Target, the Tox-REase-5 domain-containing protein from the Rhodococcus erythropolis group: DITLLASERGQSQSVATGSFLSRRRQEIASMFDQNGNLTPNAAFQQLVTGVDPAFTYYLPAPFRPTGRISIDNWIRELNILQEVKGNYDMLFRPHVPDFMRDNIVDGMLEQAERQVRAIALAGSDAHLQWVFLQEQAAQIMEDAFDEVIGLENINIIVFGGE

Starting minibinder: MELLRAGNTLIAVIQADPDDVQATADGLGALLDRAAELGIPIPDAKMAIFLYNEDGASAHVVNEERQRVTKRYLTREEAERFAERLLREN

Modelled complex:
């Protein structure tokens, strides 16, 4: 079911219980500029994953009001779930107030915690990988993940380019 | 994004799901860029930042002793009343 878009019955088998489905309408709208082109962040996500960024891999998450969480891709052959992080200049550019930077770091920690929890509830042995555009953002979040039990095993990589 | 100023209080309305960290980061970045254009010294300002989605908005209040991010899910009407109260207290 990893290679099929919405509504198709997947191949029989998979340790992950999620599905690729279209994102919410308003979320999709934010991925395109006024000329109908993908934003740079959406384009980066597509470059990394090879998946139309209007689609995402949803996992059941009964602890969430929506009942689900999303991860940007699942590489079935490697059993890797990928989360892609594009431009996060706000984590390291000068003169960002601490409360703003902390909000972003905390938001990423919360996202990672939700993803790890959903993977565990699914009984999945998938590996969680966070792919960053920017080396400095990756380093900041690697340090932050190392401080949190349960997040220290997230594979953090930097995809070439800036 | 909508930005309002009263003295040292800034109110920003950012249309983003509070659980969408990329949208939040983009909105906060736009706020800083706009404040720089207007010559507003963000570190000294009291701020209310509203992240708005189909379920409501969150409010963020920064005080001078401790930077705290508070996410509260508010309707648009509730967010407007909260902003008016902050402006009166300025």
């Amino acid at each position: 079911d990893i290679t099929l878009l919405a509504s198709e019955r997947g191949q029989s088998q998979s340790v992950a219980t999620g599905s690729f489905l279209s994102r919410r309408r308003q979320e999709i709208a934010s991925m395109f500029d006024q000329n109908g082109n993908l934003t740079p962040n959406a384009a980066f996500q597509q470059l990394v994953t090879g998946v139309d960024p209007a689609f995402t891999y949803y996992l059941p998450a009964p602890f969430r009001p929506t009942g689900r969480i999303s991860i940007d891709n699942w590489i079935r052959e490697l059993n890797i779930l990928q989360e892609v992080k594009g431009n996060y200049d706000m984590l390291f550019r000068p003169h960002v107030p601490d409360f703003m930077r902390d909000n972003i770091v905390d938001g990423m920690l919360e996202q990672a915690e939700r993803q790890v929890r959903a993977i565990a509830l699914a009984g999945s042995d998938a590996h969680l990988q966070w792919v960053f555009l920017q080396e400095q953002a990756a380093q900041i979040m690697e340090d932050a993940f190392d401080e949190v039990i349960g997040l220290e095993n997230i594979n953090i990589i930097v995809f070439g380019g800036e | 994004m909508e930005l309002l100023r009263a003295g040292n209080t800034l109110i920003a309305v950012i249309q983003a799901d509070p659980d969408d960290v990329q949208a939040t980061a983009d909105g906060l970045g736009a706020l800083l860029d706009r404040a720089a254009e207007l010559g507003i010294p963000i570190p000294d300002a009291k701020m209310a930042i509203f992240l708005y989605n189909e379920d409501g908005a969150s409010a963020h209040v920064v005080n001078e002793e401790r930077q705290r991010v508070t996410k509260r899910y508010l309707t648009r009407e509730e967010a407007e009343r909260f902003a008016e109260r902050l402006l009166r207290e300025n």

All structures and binding effects described here were predicted, not measured, and may be mistaken.

## Variant 1: Q67E

Q67E was predicted to be a neutral substitution relative to the reference (the best design so far, initially the starting sequence). The binder's loop residue Gln67 only grazed target Phe99, and glutamate made no stable contact, so probably little was at stake. The reference was kept.

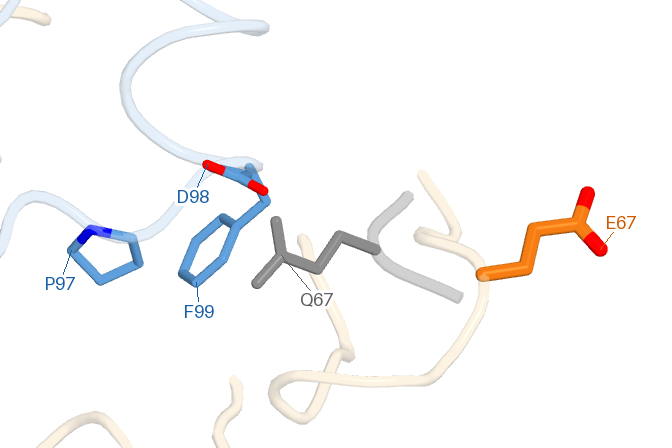
Q67E near target Pro97, Asp98 and Phe99, with the old side chain gray, the new one orange and target residues blue. Each close-up shows one of several predicted models, with close polar atoms joined by dashes; the description keeps to bonds found in a majority of the models.

## Variant 2: L31K

With L31K, the binder was predicted to bind far more loosely. Leu31, in the binder's first helix, had rested against target Met100, whereas the variant could not be placed reliably on the target. A charge was probably ill suited to this nonpolar contact.

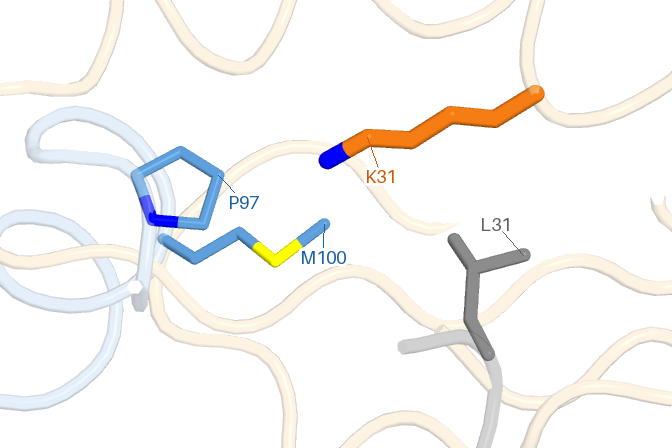
L31K overlaid on the earlier pose, beside target Pro97 and Met100.

## Variant 3: L32F and M47K

According to the model, L32F with M47K decreased binding. In helix 1, phenylalanine kept leucine's contacts with target Met90, Val96, Pro97 and Met100 and added Arg93 and His95. On strand 3, lysine still lay against target Phe99. The broader contact did not explain the decline, although placing a charge beside that ring may have been costly.

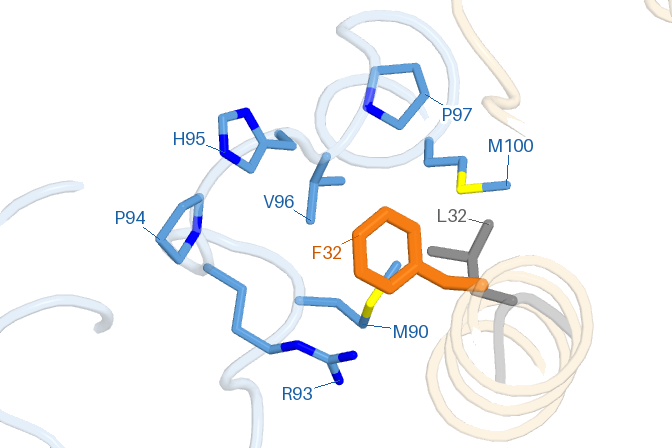
L32F among target Met90, Arg93, His95, Val96, Pro97 and Met100.

## Variant 4: L28D and V62F

Compared with the reference, L28D with V62F produced far looser predicted binding, and no credible complex emerged. The binder's helical Leu28 had contacted target Met100 and Ile104, and its loop residue Val62 target Phe99. Burying a carboxylate, crowding the loop, or both could have been responsible.

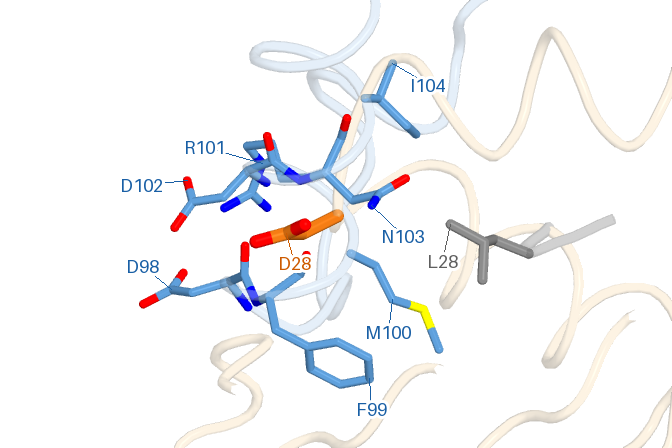
L28D overlaid on the earlier pose, near target Phe99, Met100, Asn103 and Ile104.

## Variant 5: V21F and V69L

Under V21F and V69L, the modelled interaction was disfavoured. Binder Val21, in helix 1, had nestled among target Tyr88, Ile104, Gly107 and Met108, but phenylalanine retained only Gly107. Leucine at loop position 69 lost valine's contacts with target Phe99 and Asn103. Either larger side chain may have fitted poorly.

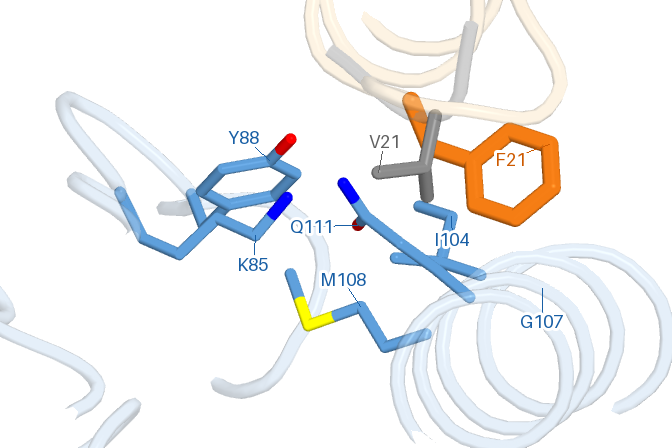
V21F near target Tyr88, Ile104, Gly107 and Met108.

## Variant 6: L31E

The model indicated that L31E likely diminished binding. Glutamate gave up the contact with target Met100, and binder Ile49 and Val69 lost theirs with target Phe99. Both charges had now fared worse than leucine, suggesting that position 31 needed a nonpolar side chain.

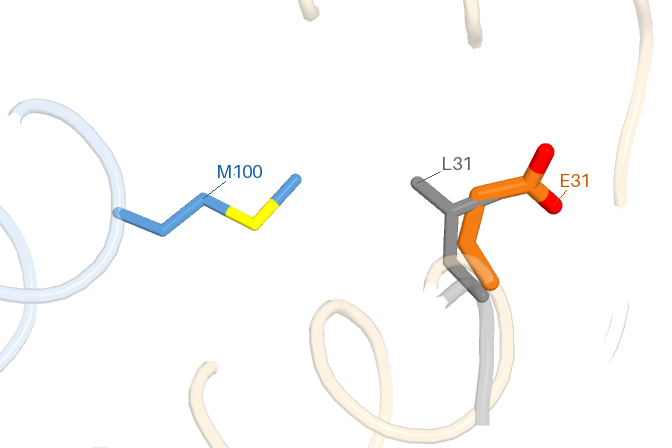
L31E beside target Met100.

## Variant 7: A25I and E54F

A25I with E54F amounted to a large predicted downgrade. In helix 1, isoleucine added target Met90 to alanine's contacts with Tyr88 and Ile104, but binder Gln22 lost a backbone hydrogen bond to Tyr88, perhaps through crowding. At loop position 54, a salt bridge to target Arg24 gave way to packing against Gln26. The two effects could not be separated.

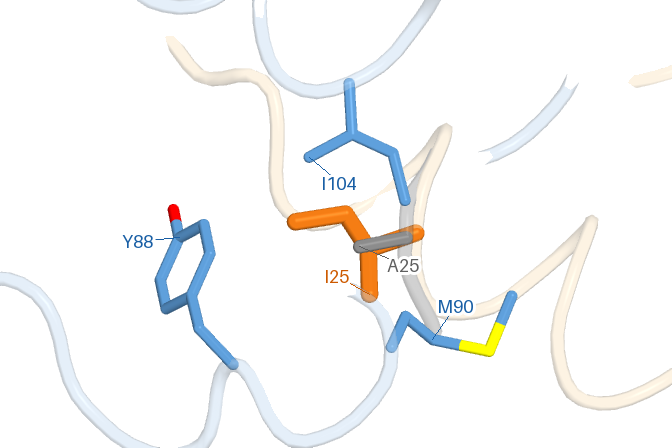
A25I against target Tyr88, Met90 and Ile104.

## Variant 8: L28Y and H60Q

With L28Y and H60Q, the binder was predicted to bind more tightly. Tyrosine kept leucine's contacts with target Met100 and Ile104, reached Met90 and Phe99, and hydrogen-bonded to Asn103. On strand 4, glutamine lost histidine's marginal contact with that asparagine. A ring with a polar tip plausibly suited this mixed surface, although neither substitution was tested alone. This variant became the reference.

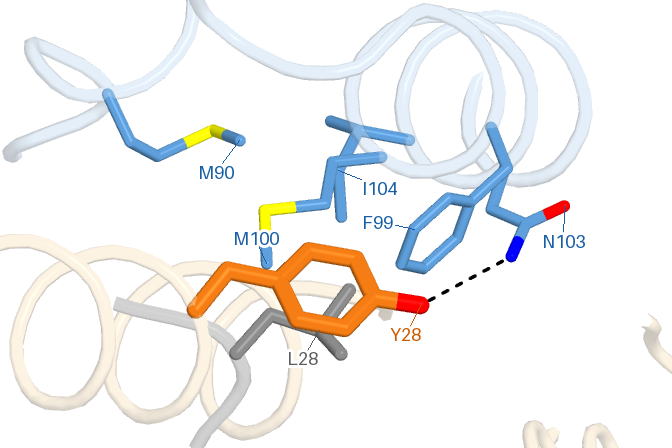
L28Y among target Met90, Phe99, Met100, Asn103 and Ile104.

## Variant 9: L32F and M47Y

According to the model, L32F with M47Y left binding essentially unaffected. Binder Leu32 had touched target Arg93 and Met100 in the new reference, while phenylalanine covered Met90, His95, Val96, Pro97 and Met100. Tyrosine extended position 47 from target Met100 to Pro97 and Phe99. Losses elsewhere, including the salt bridge from binder Asp19 to target Arg114, may have offset this. The pair was not retained.

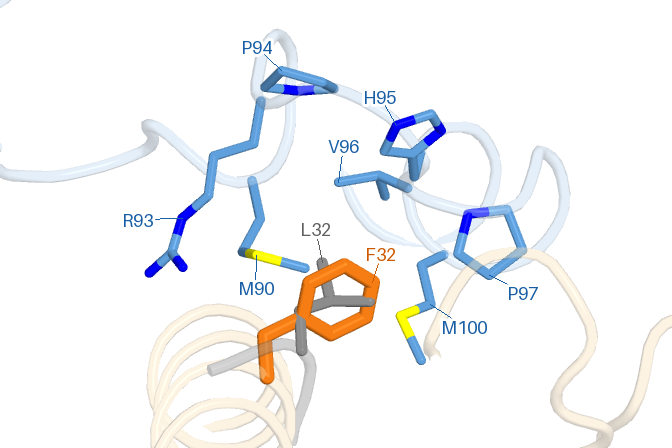
L32F near target Met90, His95, Val96, Pro97 and Met100.

## Variant 10: D26P and L32V

Relative to the reference, D26P with L32V produced far looser predicted binding. Binder Asp26 had only skimmed target Asn41 and Asn87, and proline skimmed only Asn41. Valine kept target Met100 but exchanged Arg93 for Met90, and the pose shifted. Proline lacks a backbone amide hydrogen and may have distorted helix 1, although the shorter valine could also have contributed.

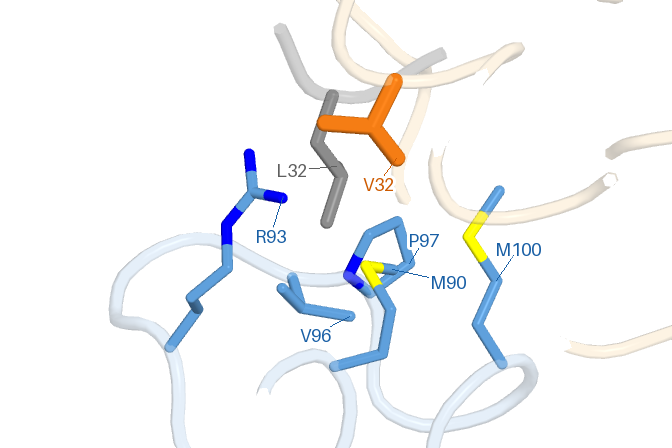
L32V near target Met90, Arg93 and Met100.

## Variant 11: M47L

Under M47L, the modelled interaction was about unchanged, and the reference stood. Methionine had lain against target Met100, whereas leucine only brushed Pro97 and Met100. This strand contact apparently contributed little.

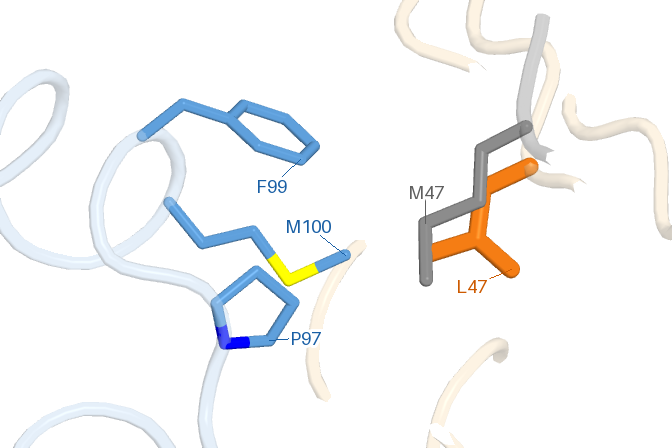
M47L near target Pro97, Phe99 and Met100.

## Variant 12: D55I

The model suggested that D55I likely had no effect on binding, and it was not adopted. The binder's loop aspartate had formed a salt bridge with target Arg24, while isoleucine found no lasting partner. That charge pair therefore seemed dispensable.

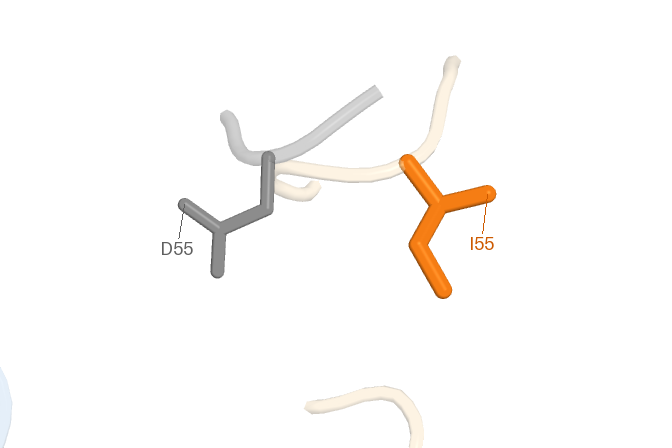
D55I, with the old binder overlaid on the new pose and no target residue close enough to draw.

## Variant 13: P18L and A25P

P18L with A25P was a neutral pair in the predictions and was not carried forward. Leucine lost the faint contact of loop residue Pro18 with target Arg114. At position 25, proline met target Tyr88, Met90 and Ile104 just as alanine had, although the pose shifted. Its compact ring apparently fitted the space.

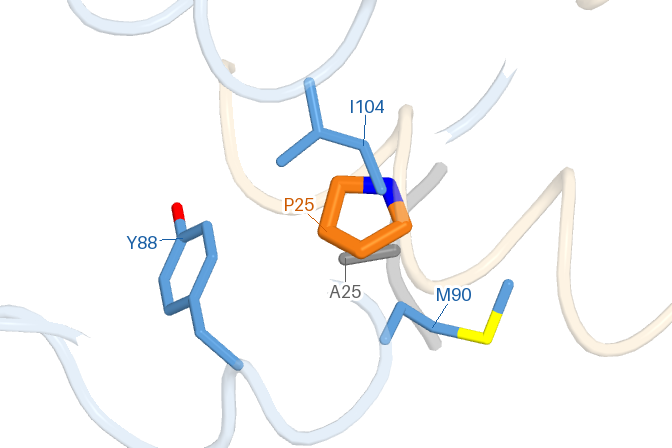
A25P against target Tyr88, Met90 and Ile104.

## Variant 14: D17K and V69A

With D17K and V69A, the binder was predicted to bind more tightly. Its loop residue Asp17 had sat near the like-charged target Glu27, and lysine turned this into a salt bridge. Alanine lightly touched target Phe99 and Asn103, where valine had grazed only Phe99. Replacing repulsion with attraction was a plausible explanation, though it was not isolated. This variant became the reference.

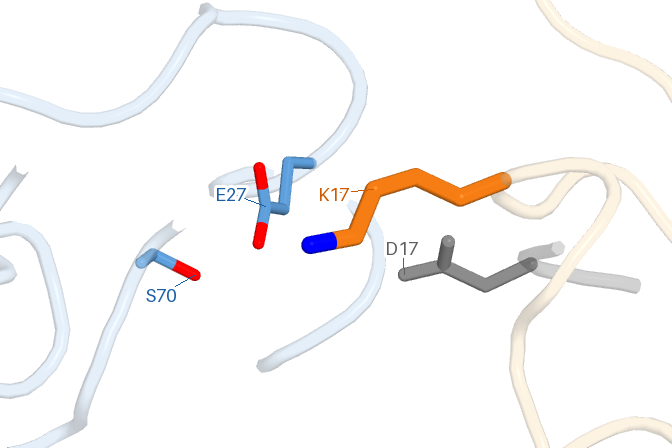
D17K near target Glu27 and Ser70.

## Variant 15: A25W

According to the model, A25W greatly decreased binding. Binder Ala25 had fitted against target Tyr88, Met90 and Ile104, but with tryptophan no dependable binding arrangement was found. The bulky indole probably could not fit between helix 1 and the target.

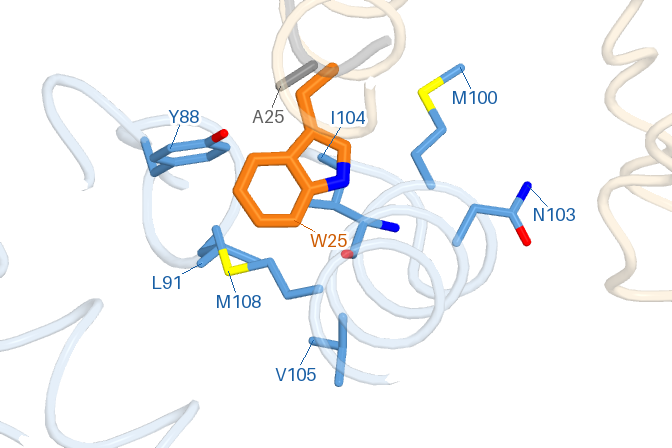
A25W overlaid on the earlier pose, near target Tyr88, Met100, Ile104 and Met108.

## Variant 16: I42Y

Compared with the reference, I42Y produced tighter predicted binding. The binder's loop isoleucine had scarcely reached target Pro97, whereas tyrosine packed against both Pro97 and Phe99. Aromatic rings pair well with proline and phenylalanine, which likely explained the gain. This variant became the reference.

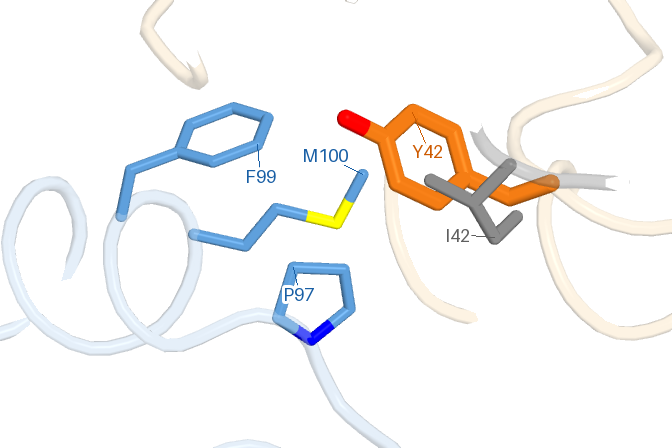
I42Y beside target Pro97, Phe99 and Met100.

## Variant 17: A25L and Y42N

Under A25L and Y42N, the modelled interaction was strongly disfavoured, and the binder's placement became uncertain. Leucine added bulk where alanine had met target Tyr88, Met90 and Ile104, while asparagine removed the ring that had covered target Pro97 and Phe99. Earlier variants suggested that both could have been harmful.

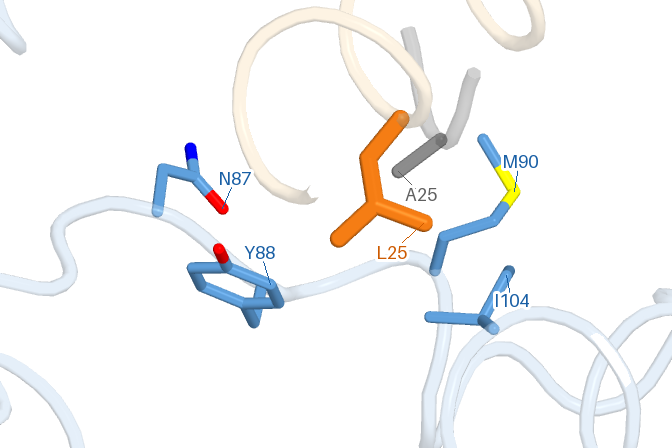
A25L near target Asn87, Tyr88, Met90 and Ile104.

## Variant 18: A69E

The model indicated that A69E likely diminished binding. In this reference, binder Ala69 packed against target Phe99 and formed a backbone hydrogen bond with Asn103. Glutamate kept neither. Together with the contacts lost by leucine earlier, this suggested that a small, uncharged residue suited the position.

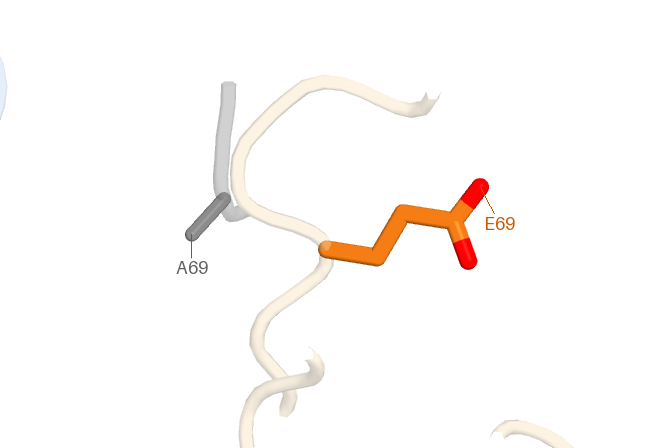
A69E, with the old binder overlaid on the new pose and no target residue close enough to draw.

## Final design and target preferences

Variant 16, carrying D17K, L28Y, I42Y, H60Q and V69A, was the best overall, with a confidently modelled interface and far better predicted binding than the start.

Final sequence: MELLRAGNTLIAVIQAKPDDVQATADGYGALLDRAAELGIPYPDAKMAIFLYNEDGASAQVVNEERQRATKRYLTREEAERFAERLLREN

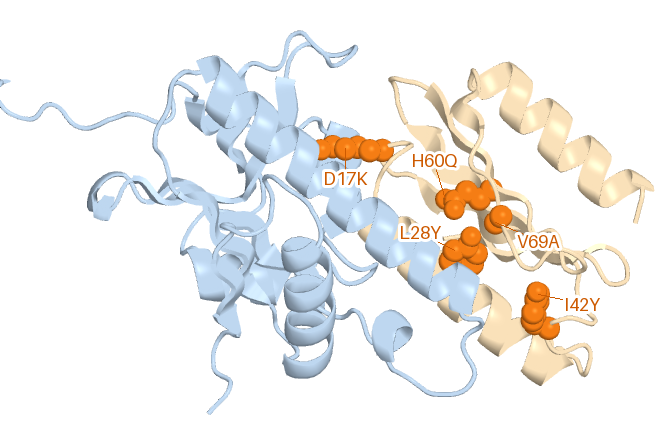
The final complex, with the target pale blue, the binder pale orange and side chains that differ from the start as orange spheres.

The predictions favoured a closely fitting, largely nonpolar face on helix 1. Binder Val21 and a compact residue at 25 lay against target Tyr88 and Ile104, with Gln22 hydrogen-bonding to Asn87 and Tyr88. Binder Tyr28 covered target Met100 and hydrogen-bonded to Asn103, while positions 31 and 32 were suited by leucine. Around target Pro97 and Phe99, the predictions favoured an aromatic residue at binder position 42 and a small one at 69.

Complementary charges surrounded this core: binder Lys17 paired with target Glu27, Asp19 with Arg64 and Arg114, Asp33 with Arg93, and Glu54 with Arg24. Binder positions 47, 55 and 67 tolerated some change.

The clearest features to avoid, as modelled, were tryptophan at 25 and charge at 31 or 69. On the weaker evidence of paired substitutions, the predictions also argued against isoleucine or leucine at 25, phenylalanine at 21, aspartate at 28 and proline at 26.